The target is a DUF5615 domain-containing protein from Streptosporangiales.

Target sequence: MNFLVDENLSPRVAELLTKAGHDAVHVRDLQATRAPDTTIMELAVADSRTIISADTDFGALLAHARATEPSVILVRELMELRPPDLVNVILANLEVLEQHLQTGAIAAFTTGGIRVRALPLR

Starting antibody Fv, with each chain numbered sequentially: VH: QVQLKESGPGLVAPSQSLSITCTVSGFSLTLYGVNWVRQPPGKGLEWLGMISLSGNEYYNSALKSRLSISKDNSKSQVFLKMNSLHTDDTARYYCARSFGEAMDYWGQGTTLTVSS VL: DIQMTQSPASLSASVGETVTITCRASGNLDNSLAWYQQKQGKSPQLLVYYTSRLHDGVPSRFSGSGSGTQYSLKINSLQPEDFGSYYCQHDNSEAVTFGGGTKLEIK

Here is the predicted structure of the unmutated complex.
């Protein structure tokens, strides 16, 4: 899959996803480390990337715009994990999530499980 | 209340093996990794290794041939084994909980002396 | 393996002074750098993680900064409880490395 890793996550997350066979970039590699969330969403759409971020404001932005893309993986509740552990949690669930994320979804990883909502949000 | 407590033999002869147990409470070993760090008397901190929440093991490359880290999730225990002890292995041994790429809670440490 | 050089190795300062401790690395740390305080006879305590994020309960007179290969811990208006040893630490997802330490003593 194609990923865009937001500034609030380590560049090691993108590096480890790439080692696992995915196409992942970090916002610093696009020189967008200070860009607003709406610019990050535009970059993700342009490159057909799923955003991985700890910023829950992406959900509100997607809802207000009634957007069908980009898909977002939210990991705010997993920020206490080392990058390898965070990546392993994401990878372990990609087989189940992939079709949802390819058609447009927000997937929130919590300590109690994963919540998936199809885009557009109401 | 997150707590970690190390328990070990205190005194061991050279060439023997060390076993130290880290008993944790206030968190689950299925949710957090645990690191082992030692500190020789009057010296700095040296990372020995860690075991991740999923059981992956990582070791200091200089010591890897002598180290083994394992855990029992149901007993809330992490184990450090070190073979072929030298007097240079005399140190205070800590276990510490992973917090992202840092360590937020540390045990009080247990002293190991390697002496004839 | 990344090598880290911490400076100064020791430092004397008075209560109320501001001090800066530096950690330099042989390669890019990608902001994965933490600072610890260790008082005599005690376990290390986390102060700062991911370069500049204060751990819960750490006084705001502590601050971290840096990028790439050079990072700093700044302590404003030193208090009596701030004297002790300070360590920087990096985790590259394979191994953890500590700096050599800085001993901060009362002048």
């Amino acid at each position: 899959m194609n990923f865009l890793v937001d500034e609030n996550l380590s560049p090691r997350v993108a590096e480890l996803l790439t080692k696992a066979g995915h196409d992942a970039v970090h916002v610093r590699d696009l020189q967008a480390t200070r860009a607003p969330d709406t610019t990050i969403m535009e970059l993700a759409v342009a490159d057909s990337r799923t955003i991985i971020s700890a910023d829950t404001d992406f959900g509100a932005l997607l809802a207000h715009a009634r957007a069908t893309e980009p898909s977002v993986i939210l990991v705010r509740e997993l920020m206490e994990l080392r990058p390898p552990d965070l990546v392993n949690v994401i990878l372990a669930n990609l087989e189940v999530l992939e079709q949802h994320l390819q058609t447009g979804a927000i997937a929130a990883f919590t300590t109690g499980g994963i919540r998936v909502r199809a885009l557009p949000l109401r | 209340q997150v707590q970690l407590k190390e328990s070990g033999p205190g005194l061991v002869a050279p060439s023997q093996s060390l076993s130290i147990t880290c008993t944790v409470s206030g968190f689950s070993l299925t949710l957090y990794g645990v690191n082992w760090v030692r500190q020789p008397p009057g010296k700095g901190l040296e990372w020995l290794g860690m075991i991740s929440l999923s059981g992956n093991e990582y070791y200091n490359s200089a010591l890897k041939s002598r180290l083994s880290i394992s855990k029992d999730n149901s007993k809330s225990q992490v184990f450090l084994k070190m073979n072929s002890l030298h007097t240079d292995d005399t140190a205070r041994y800590y276990c510490a909980r992973s917090f992202g790429e840092a360590m937020d809670y540390w045990g009080q440490g247990t002293t190991l002396t390697v002496s004839s | 393996d990344i090598q880290m050089t911490q400076s100064p190795a020791s430092l004397s300062a008075s209560v109320g002074e501001t001090v800066t401790i530096t950690c330099r690395a042989s390669g890019n740390l990608d902001n994965s750098l933490a600072w610890y305080q260790q008082k005599q006879g005690k376990s290390p305590q986390l102060l700062v993680y991911y370069t500049s994020r204060l751990h819960d309960g750490v006084p705001s007179r502590f601050s971290g900064s840096g990028s790439g290969t050079q990072y700093s811990l700044k302590i404003n208006s030193l208090q009596p409880e701030d004297f002790g040893s300070y360590y920087c630490q990096h985790d590259n997802s394979e191994a953890v490395t500590f700096g050599g330490g800085t001993k901060l003593e009362i002048k």

Every structure and outcome here is a computed view of the interface, and none comes from an experiment.

## Step 1: Heavy 58 and 100, light 30 and 93

Heavy tyrosine 58 to aspartate, heavy glycine 100 to alanine, light aspartate 30 to glutamate and light serine 93 to leucine give a far poorer predicted binder. In the starting baseline, light Ser93 (CDR-L3) hydrogen-bonds through its backbone to target Arg82 and rests on Pro84, both of which heavy Tyr58 grazes. Heavy Gly100 (CDR-H3) bonds backbone to backbone with target Glu80, while light Asp30 (CDR-L1) touches target Pro11 and pairs with Arg28. The variant has no reliable placement, so the cause is unclear.

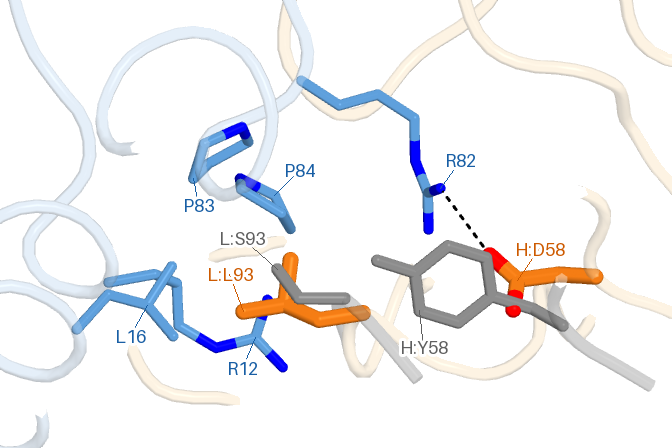
Light serine 93 to leucine and heavy tyrosine 58 to aspartate near target Arg82 and Pro84, with old side chains gray, new ones orange and target residues blue. The close-ups each come from a single predicted structure, whose polar contacts are dashed; a bond that most other predictions lack is treated as absent in the text.

## Step 2: Light 93

Light serine 93 to arginine is computed to be very unfavorable. No dependable pose remains to preserve the serine's contacts with target Arg82 and Pro84. A long, positive side chain probably fits badly so close to the target's own Arg12 and Arg82.

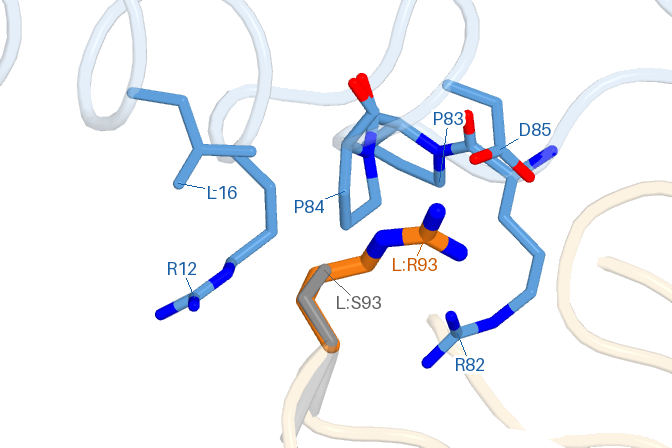
Light serine 93 to arginine, laid onto the baseline pose near target Arg12, Arg82 and Pro84.

## Step 3: Heavy 53, light 30, 91 and 94

With heavy leucine 53 to isoleucine, light aspartate 30 to tyrosine, light aspartate 91 to glycine and light glutamate 94 to glutamine, the Fv is predicted to bind much worse. Heavy Leu53 (CDR-H2) normally lies against target Leu81 and Asp85. Light Asp91 (CDR-L3) forms a salt bridge with target Arg82, which light Glu94 only brushes. Removing these acids and light Asp30 plausibly leaves the target's arginines without partners, but the pose is too uncertain to confirm it.

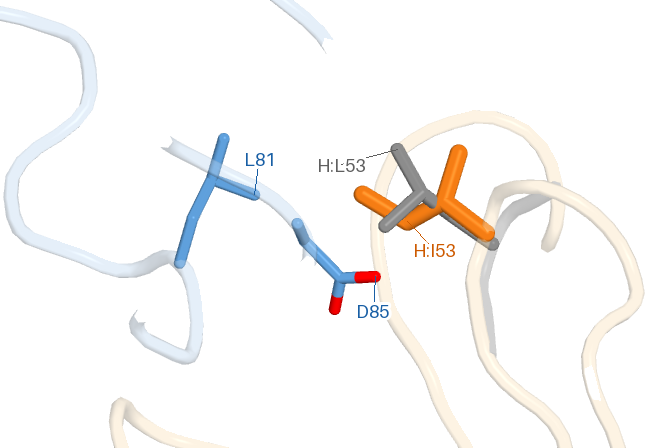
Heavy leucine 53 to isoleucine, overlaid on the baseline pose beside target Leu81 and Asp85.

## Step 4: Heavy 52 and 53, light 30 and 53

A much poorer predicted binder results from heavy serine 52 to glutamate, heavy leucine 53 to proline, light aspartate 30 to glutamate and light arginine 53 to isoleucine. Heavy Ser52 sits at the edge of target Asp85, where glutamate could be repelled, and proline may distort CDR-H2 while giving up the leucine's packing. Light Arg53 (CDR-L2) only skims target Asn8 and Met79, and light Glu30 keeps the charge that faced Arg28. Without a credible pose, these effects cannot be separated.

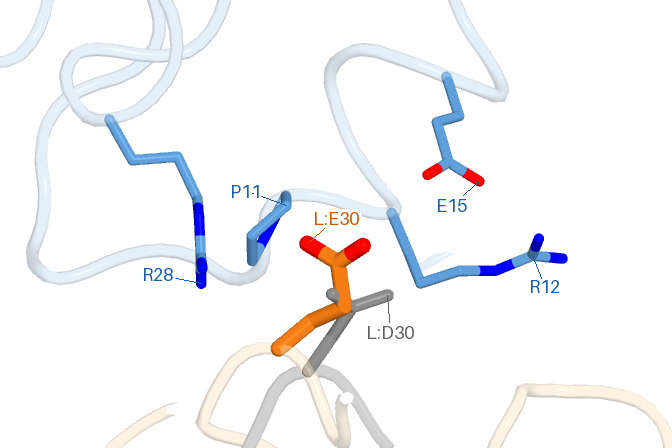
Light aspartate 30 to glutamate near target Pro11, Arg12 and Arg28.

## Step 5: Heavy 31, 32 and 101, light 91

Heavy leucine 31 to tyrosine, heavy tyrosine 32 to arginine, heavy glutamate 101 to aspartate and light aspartate 91 to methionine are together computed to be strongly unfavorable. In the baseline's CDR-H1, Leu31 grazes target Leu81, and Tyr32 contacts and hydrogen-bonds to target Glu80. Heavy Glu101 (CDR-H3) leans on target Pro83. The variant cannot be placed with confidence. One suspect is light Met91, which has no charge to pair with target Arg82.

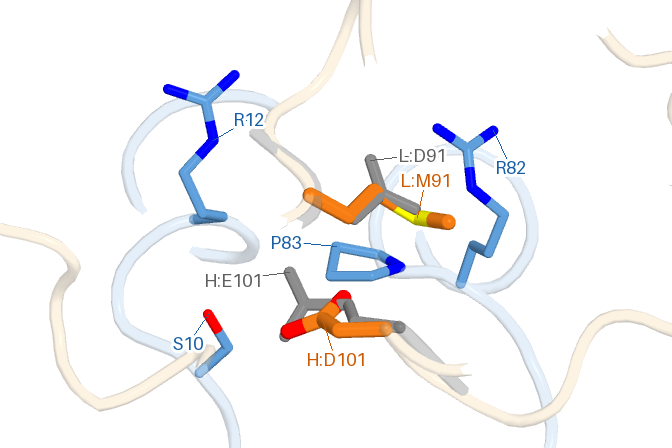
Heavy glutamate 101 to aspartate and light aspartate 91 to methionine, set on the baseline pose near target Arg82 and Pro83.

## Step 6: Heavy 32 and 100, light 30 and 93

Heavy tyrosine 32 to arginine, heavy glycine 100 to alanine, light aspartate 30 to leucine and light serine 93 to valine make a better predicted binder, which becomes the baseline. Heavy Arg32 still lies against target Glu80 and replaces the tyrosine's hydrogen bond with a salt bridge. Heavy Ala100 keeps the backbone bond to the same glutamate.

Light Leu30 trades the aspartate's contacts with target Pro11 and Arg28 for packing against Arg12. Light Val93 retains the backbone bond to target Arg82 and offers Pro84 a more hydrophobic neighbor. Heavy Leu53 loses touch with target Leu81. The gain belongs to the whole set, although it shows that heavy Arg32 and Ala100, each part of an earlier setback, can be accommodated.

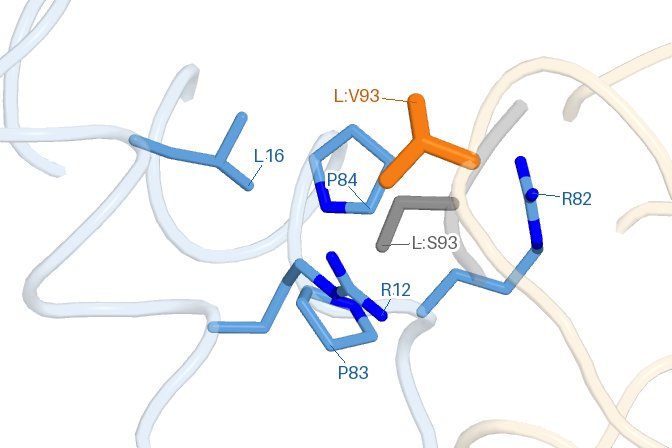
Light serine 93 to valine beside target Arg82, Pro83 and Pro84.

## Step 7: Heavy 31, light 31 and 55

The Fv is predicted to bind better with heavy leucine 31 to serine, light asparagine 31 to aspartate and light histidine 55 to alanine, and all are carried forward. Light Asn31 (CDR-L1) hardly reached target Arg28, whereas Asp31 forms a salt bridge with it, restoring the pairing given up at light 30. This is the likeliest source of the gain, though it is not tested alone. Heavy 31 still only grazes target Leu81, and light 55 (CDR-L2) has no lasting contact before or after.

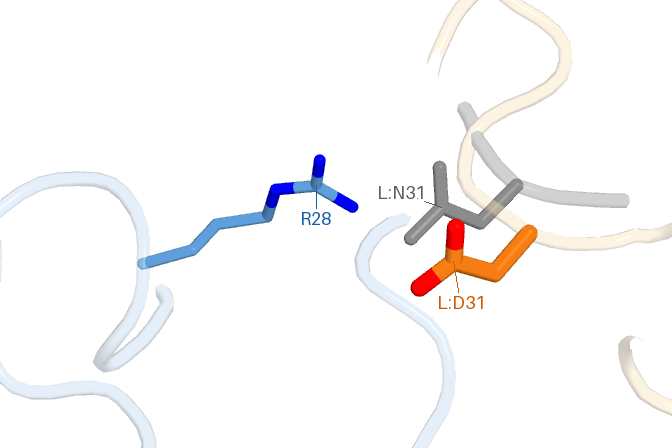
Light asparagine 31 to aspartate opposite target Arg28.

## Step 8: Light 93

Light valine 93 to leucine is computed to be unfavorable, so valine stays. Leucine keeps the backbone bond to target Arg82 and the contact with Pro84, and also reaches Arg12, Leu16 and Pro83. The contacts alone do not explain the decline. The site may have too little room for a larger side chain, which would also fit the result with arginine.

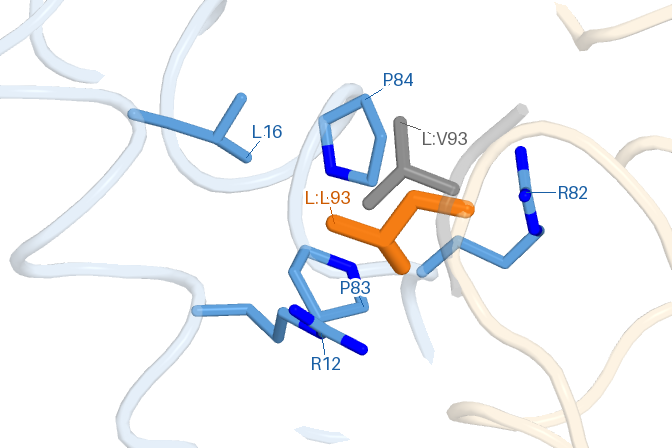
Light valine 93 to leucine among target Arg12, Leu16, Pro83 and Pro84.

## Step 9: Light 31

Light aspartate 31 to glutamate is computed to be about neutral, and the baseline keeps aspartate. The longer acid preserves the salt bridge with target Arg28 and adds some packing against it. Charge seems to matter more here than length.

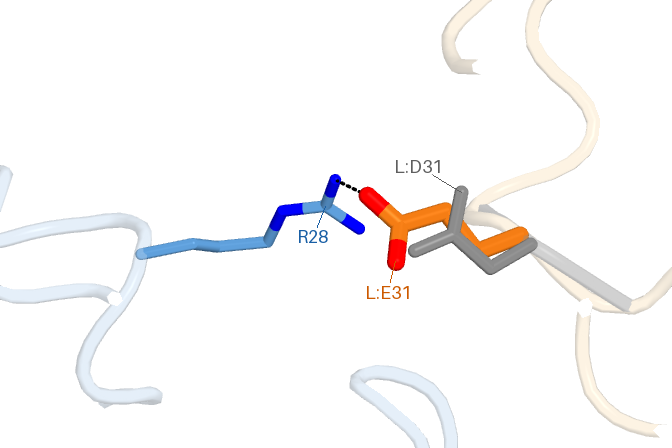
Light aspartate 31 to glutamate next to target Arg28.

## Step 10: Heavy 101

Heavy glutamate 101 to asparagine yields a better predicted binder and is carried forward. In the baseline, the glutamate hydrogen-bonds to target Ser10 and touches Pro83, while asparagine makes no persistent target contact. The new contacts appear in CDR-L3: light Asp91 gains a backbone hydrogen bond with target Arg12, and light Val93 now meets Arg12 and Leu16. A shorter, neutral residue in CDR-H3 may let the light chain settle more closely against this helix.

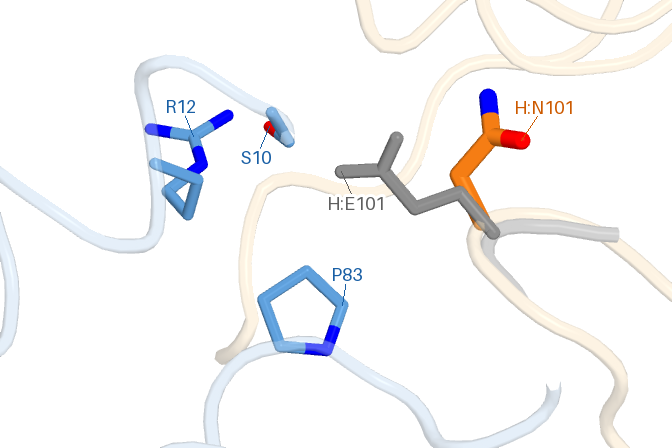
Heavy glutamate 101 to asparagine near target Ser10, Arg12 and Pro83.

## Step 11: Light 53, 91 and 93

Light arginine 53 to tryptophan, aspartate 91 to phenylalanine and valine 93 to isoleucine leave the Fv predicted to bind far worse. By now light Arg53 hydrogen-bonds to the backbone of target Asn8, Asp91 engages target Arg12 and Arg82, and Val93 nestles among target Arg12, Leu16 and Pro84. No trustworthy pose emerges. Losing the acid at light 91 and crowding light 93 are both plausible causes.

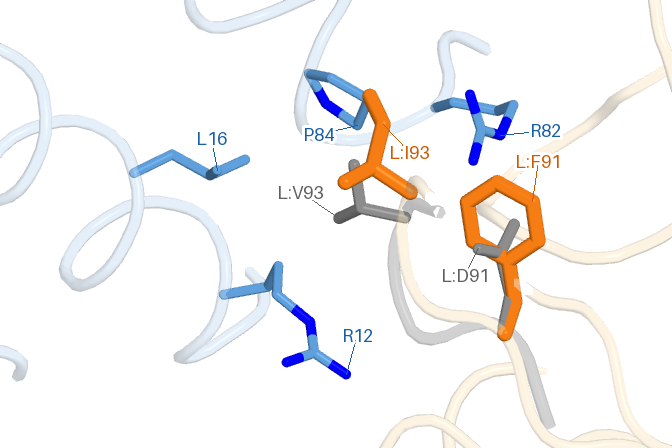
Light valine 93 to isoleucine and aspartate 91 to phenylalanine, superimposed on the baseline pose near target Arg12, Leu16 and Arg82.

## Step 12: Heavy 99 and 100, light 50

The combination of heavy phenylalanine 99 to tyrosine, heavy alanine 100 to glutamate and light tyrosine 50 to phenylalanine is computed to be highly unfavorable. In the baseline, heavy Phe99 and Ala100 hold target Glu80 by packing and a backbone bond, and light Tyr50 (CDR-L2) rests on target Ser10. The aromatic swaps each change only a hydroxyl, whereas heavy Glu100 brings bulk and like charge close to Glu80. That clash is a guess, since the variant's placement is unresolved.

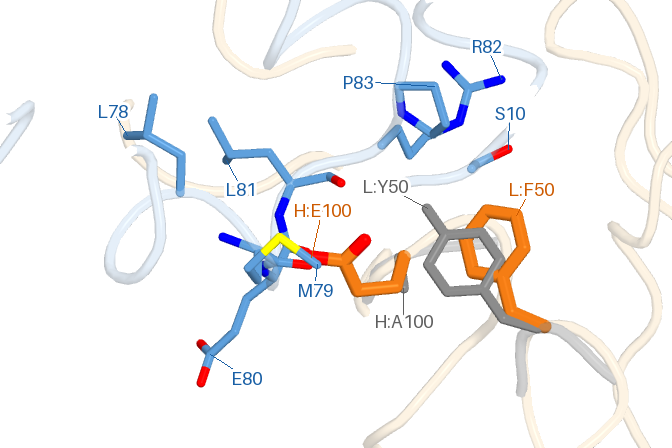
Light tyrosine 50 to phenylalanine and heavy alanine 100 to glutamate, placed on the baseline pose near target Ser10 and Glu80.

## Step 13: Heavy 31

Predicted binding is essentially unchanged by heavy serine 31 to phenylalanine, so serine remains. Like leucine and serine before it, phenylalanine scarcely touches target Leu81. This position appears too peripheral for size to matter much.

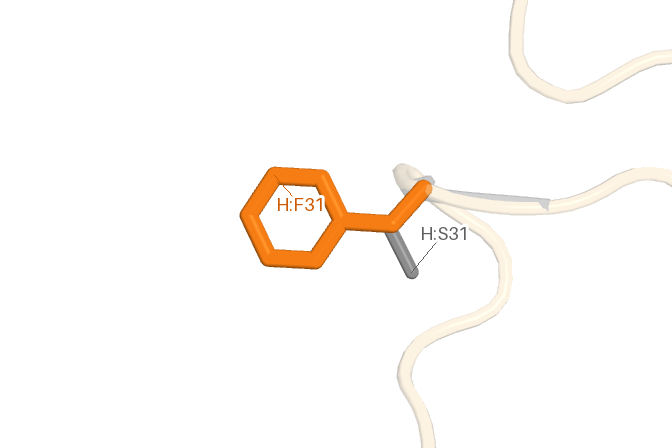
Heavy serine 31 to phenylalanine, with no target residue close enough to draw.

## Step 14: Heavy 99 and 100, light 30 and 31

Heavy phenylalanine 99 to lysine, heavy alanine 100 to glycine, light leucine 30 to aspartate and light aspartate 31 to asparagine produce a far poorer predicted binder. Heavy Lys99 still lies against target Glu80 and adds a salt bridge, and Gly100 keeps the backbone bond. The pairing with target Arg28 moves from light 31 back to light 30, which keeps Pro11 but no longer packs against Arg12.

The pose shifts. Light Asp91 loses its bond to target Arg12, which instead engages light Asn92 and Glu94, and light Val93 leaves target Leu16 and picks up Pro83. The new charge pairs apparently do not make up for the altered fit.

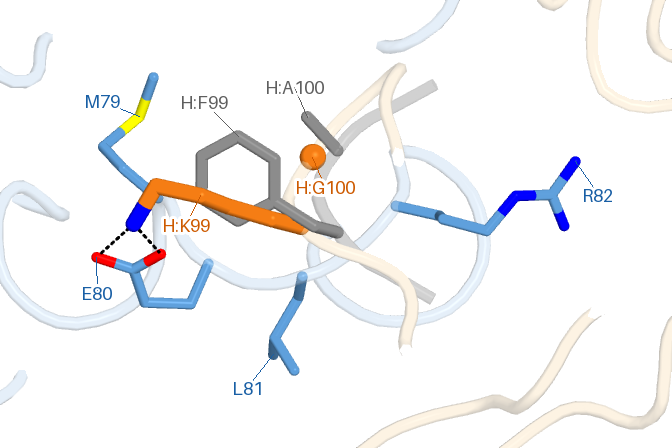
Heavy alanine 100 to glycine and phenylalanine 99 to lysine around target Glu80.

## Step 15: Heavy 32 and 99, light 31 and 90

With heavy arginine 32 to threonine, heavy phenylalanine 99 to isoleucine, light aspartate 31 to glutamine and light histidine 90 to tryptophan, the Fv is predicted to bind much worse. The mutations remove the charged partners of target Glu80 and Arg28, along with the ring lying against Glu80. They also enlarge light 90 (CDR-L3), which only brushed target Arg12. No convincing pose forms, perhaps because both chains lose an anchor at once.

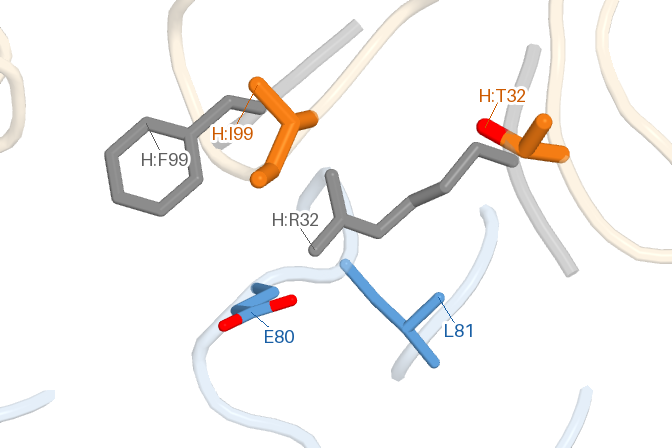
Heavy arginine 32 to threonine and phenylalanine 99 to isoleucine near target Glu80 and Leu81.

## Step 16: Heavy 52, light 30 and 31

Heavy serine 52 to arginine, light leucine 30 to tyrosine and light aspartate 31 to tyrosine are computed to be very unfavorable as a group. Arginine might in principle pair with target Asp85, which the serine grazes, but the model finds no firm placement. The tyrosines replace the leucine against target Pro11 and Arg12 and the acid facing Arg28, so excess bulk and lost charge may both contribute.

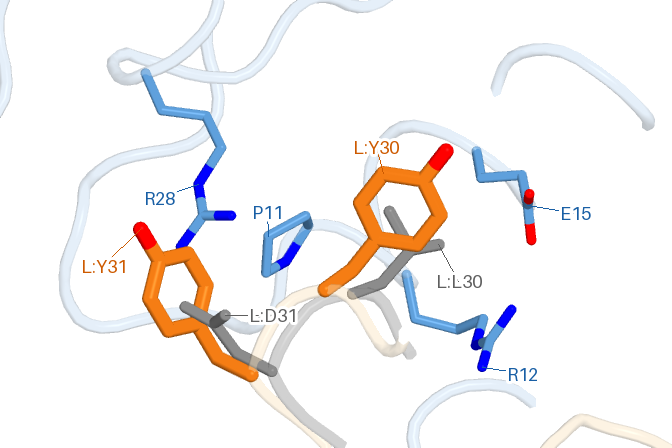
Light leucine 30 to tyrosine and aspartate 31 to tyrosine, laid over the baseline pose near target Pro11, Arg12 and Arg28.

## The resulting design

The best design is the baseline from step 10, a far better predicted binder than the start, with a confidently modelled interface. It carries heavy Ser31, Arg32, Ala100 and Asn101, and light Leu30, Asp31, Ala55 and Val93.

Final sequence: VH: QVQLKESGPGLVAPSQSLSITCTVSGFSLTSRGVNWVRQPPGKGLEWLGMISLSGNEYYNSALKSRLSISKDNSKSQVFLKMNSLHTDDTARYYCARSFANAMDYWGQGTTLTVSS VL: DIQMTQSPASLSASVGETVTITCRASGNLLDSLAWYQQKQGKSPQLLVYYTSRLADGVPSRFSGSGSGTQYSLKINSLQPEDFGSYYCQHDNVEAVTFGGGTKLEIK

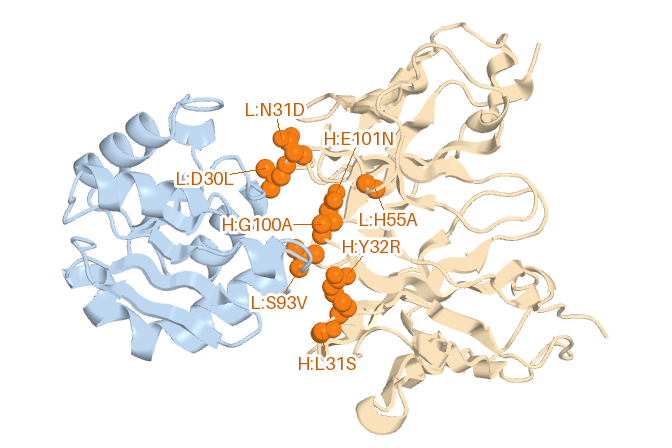
The final complex, with the target pale blue, the binder pale orange and side chains that differ from the start as orange spheres.

## What the target wants

The predictions favor a close fit to the target loop carrying Glu80 and Arg82. Glu80 is met by a positive residue at heavy 32, an aromatic ring at heavy 99 and the backbone of a small residue at heavy 100. Arg82 takes an acid at light 91, a backbone bond from light 93, and packing from heavy Met50 and Ser98.

On the neighboring helices, the predictions favor leucine at light 30 against target Pro11 and Arg12, either acid at light 31 for Arg28, and a compact valine at light 93 among Arg12, Leu16 and Pro84. Heavy 101 does better as neutral asparagine than as glutamate, despite making fewer contacts. Light Tyr50, light Arg53 and heavy Leu53 support the edges at target Ser10, Asn8 and Asp85, while heavy 31 tolerates small or large side chains.

The clearest things to avoid are leucine or arginine at light 93. Removing the acid at light 91, replacing heavy Phe99 and putting tyrosine at light 30 also look risky, though each is seen only alongside other mutations. Extra contacts, even salt bridges, do not by themselves make a better predicted binder.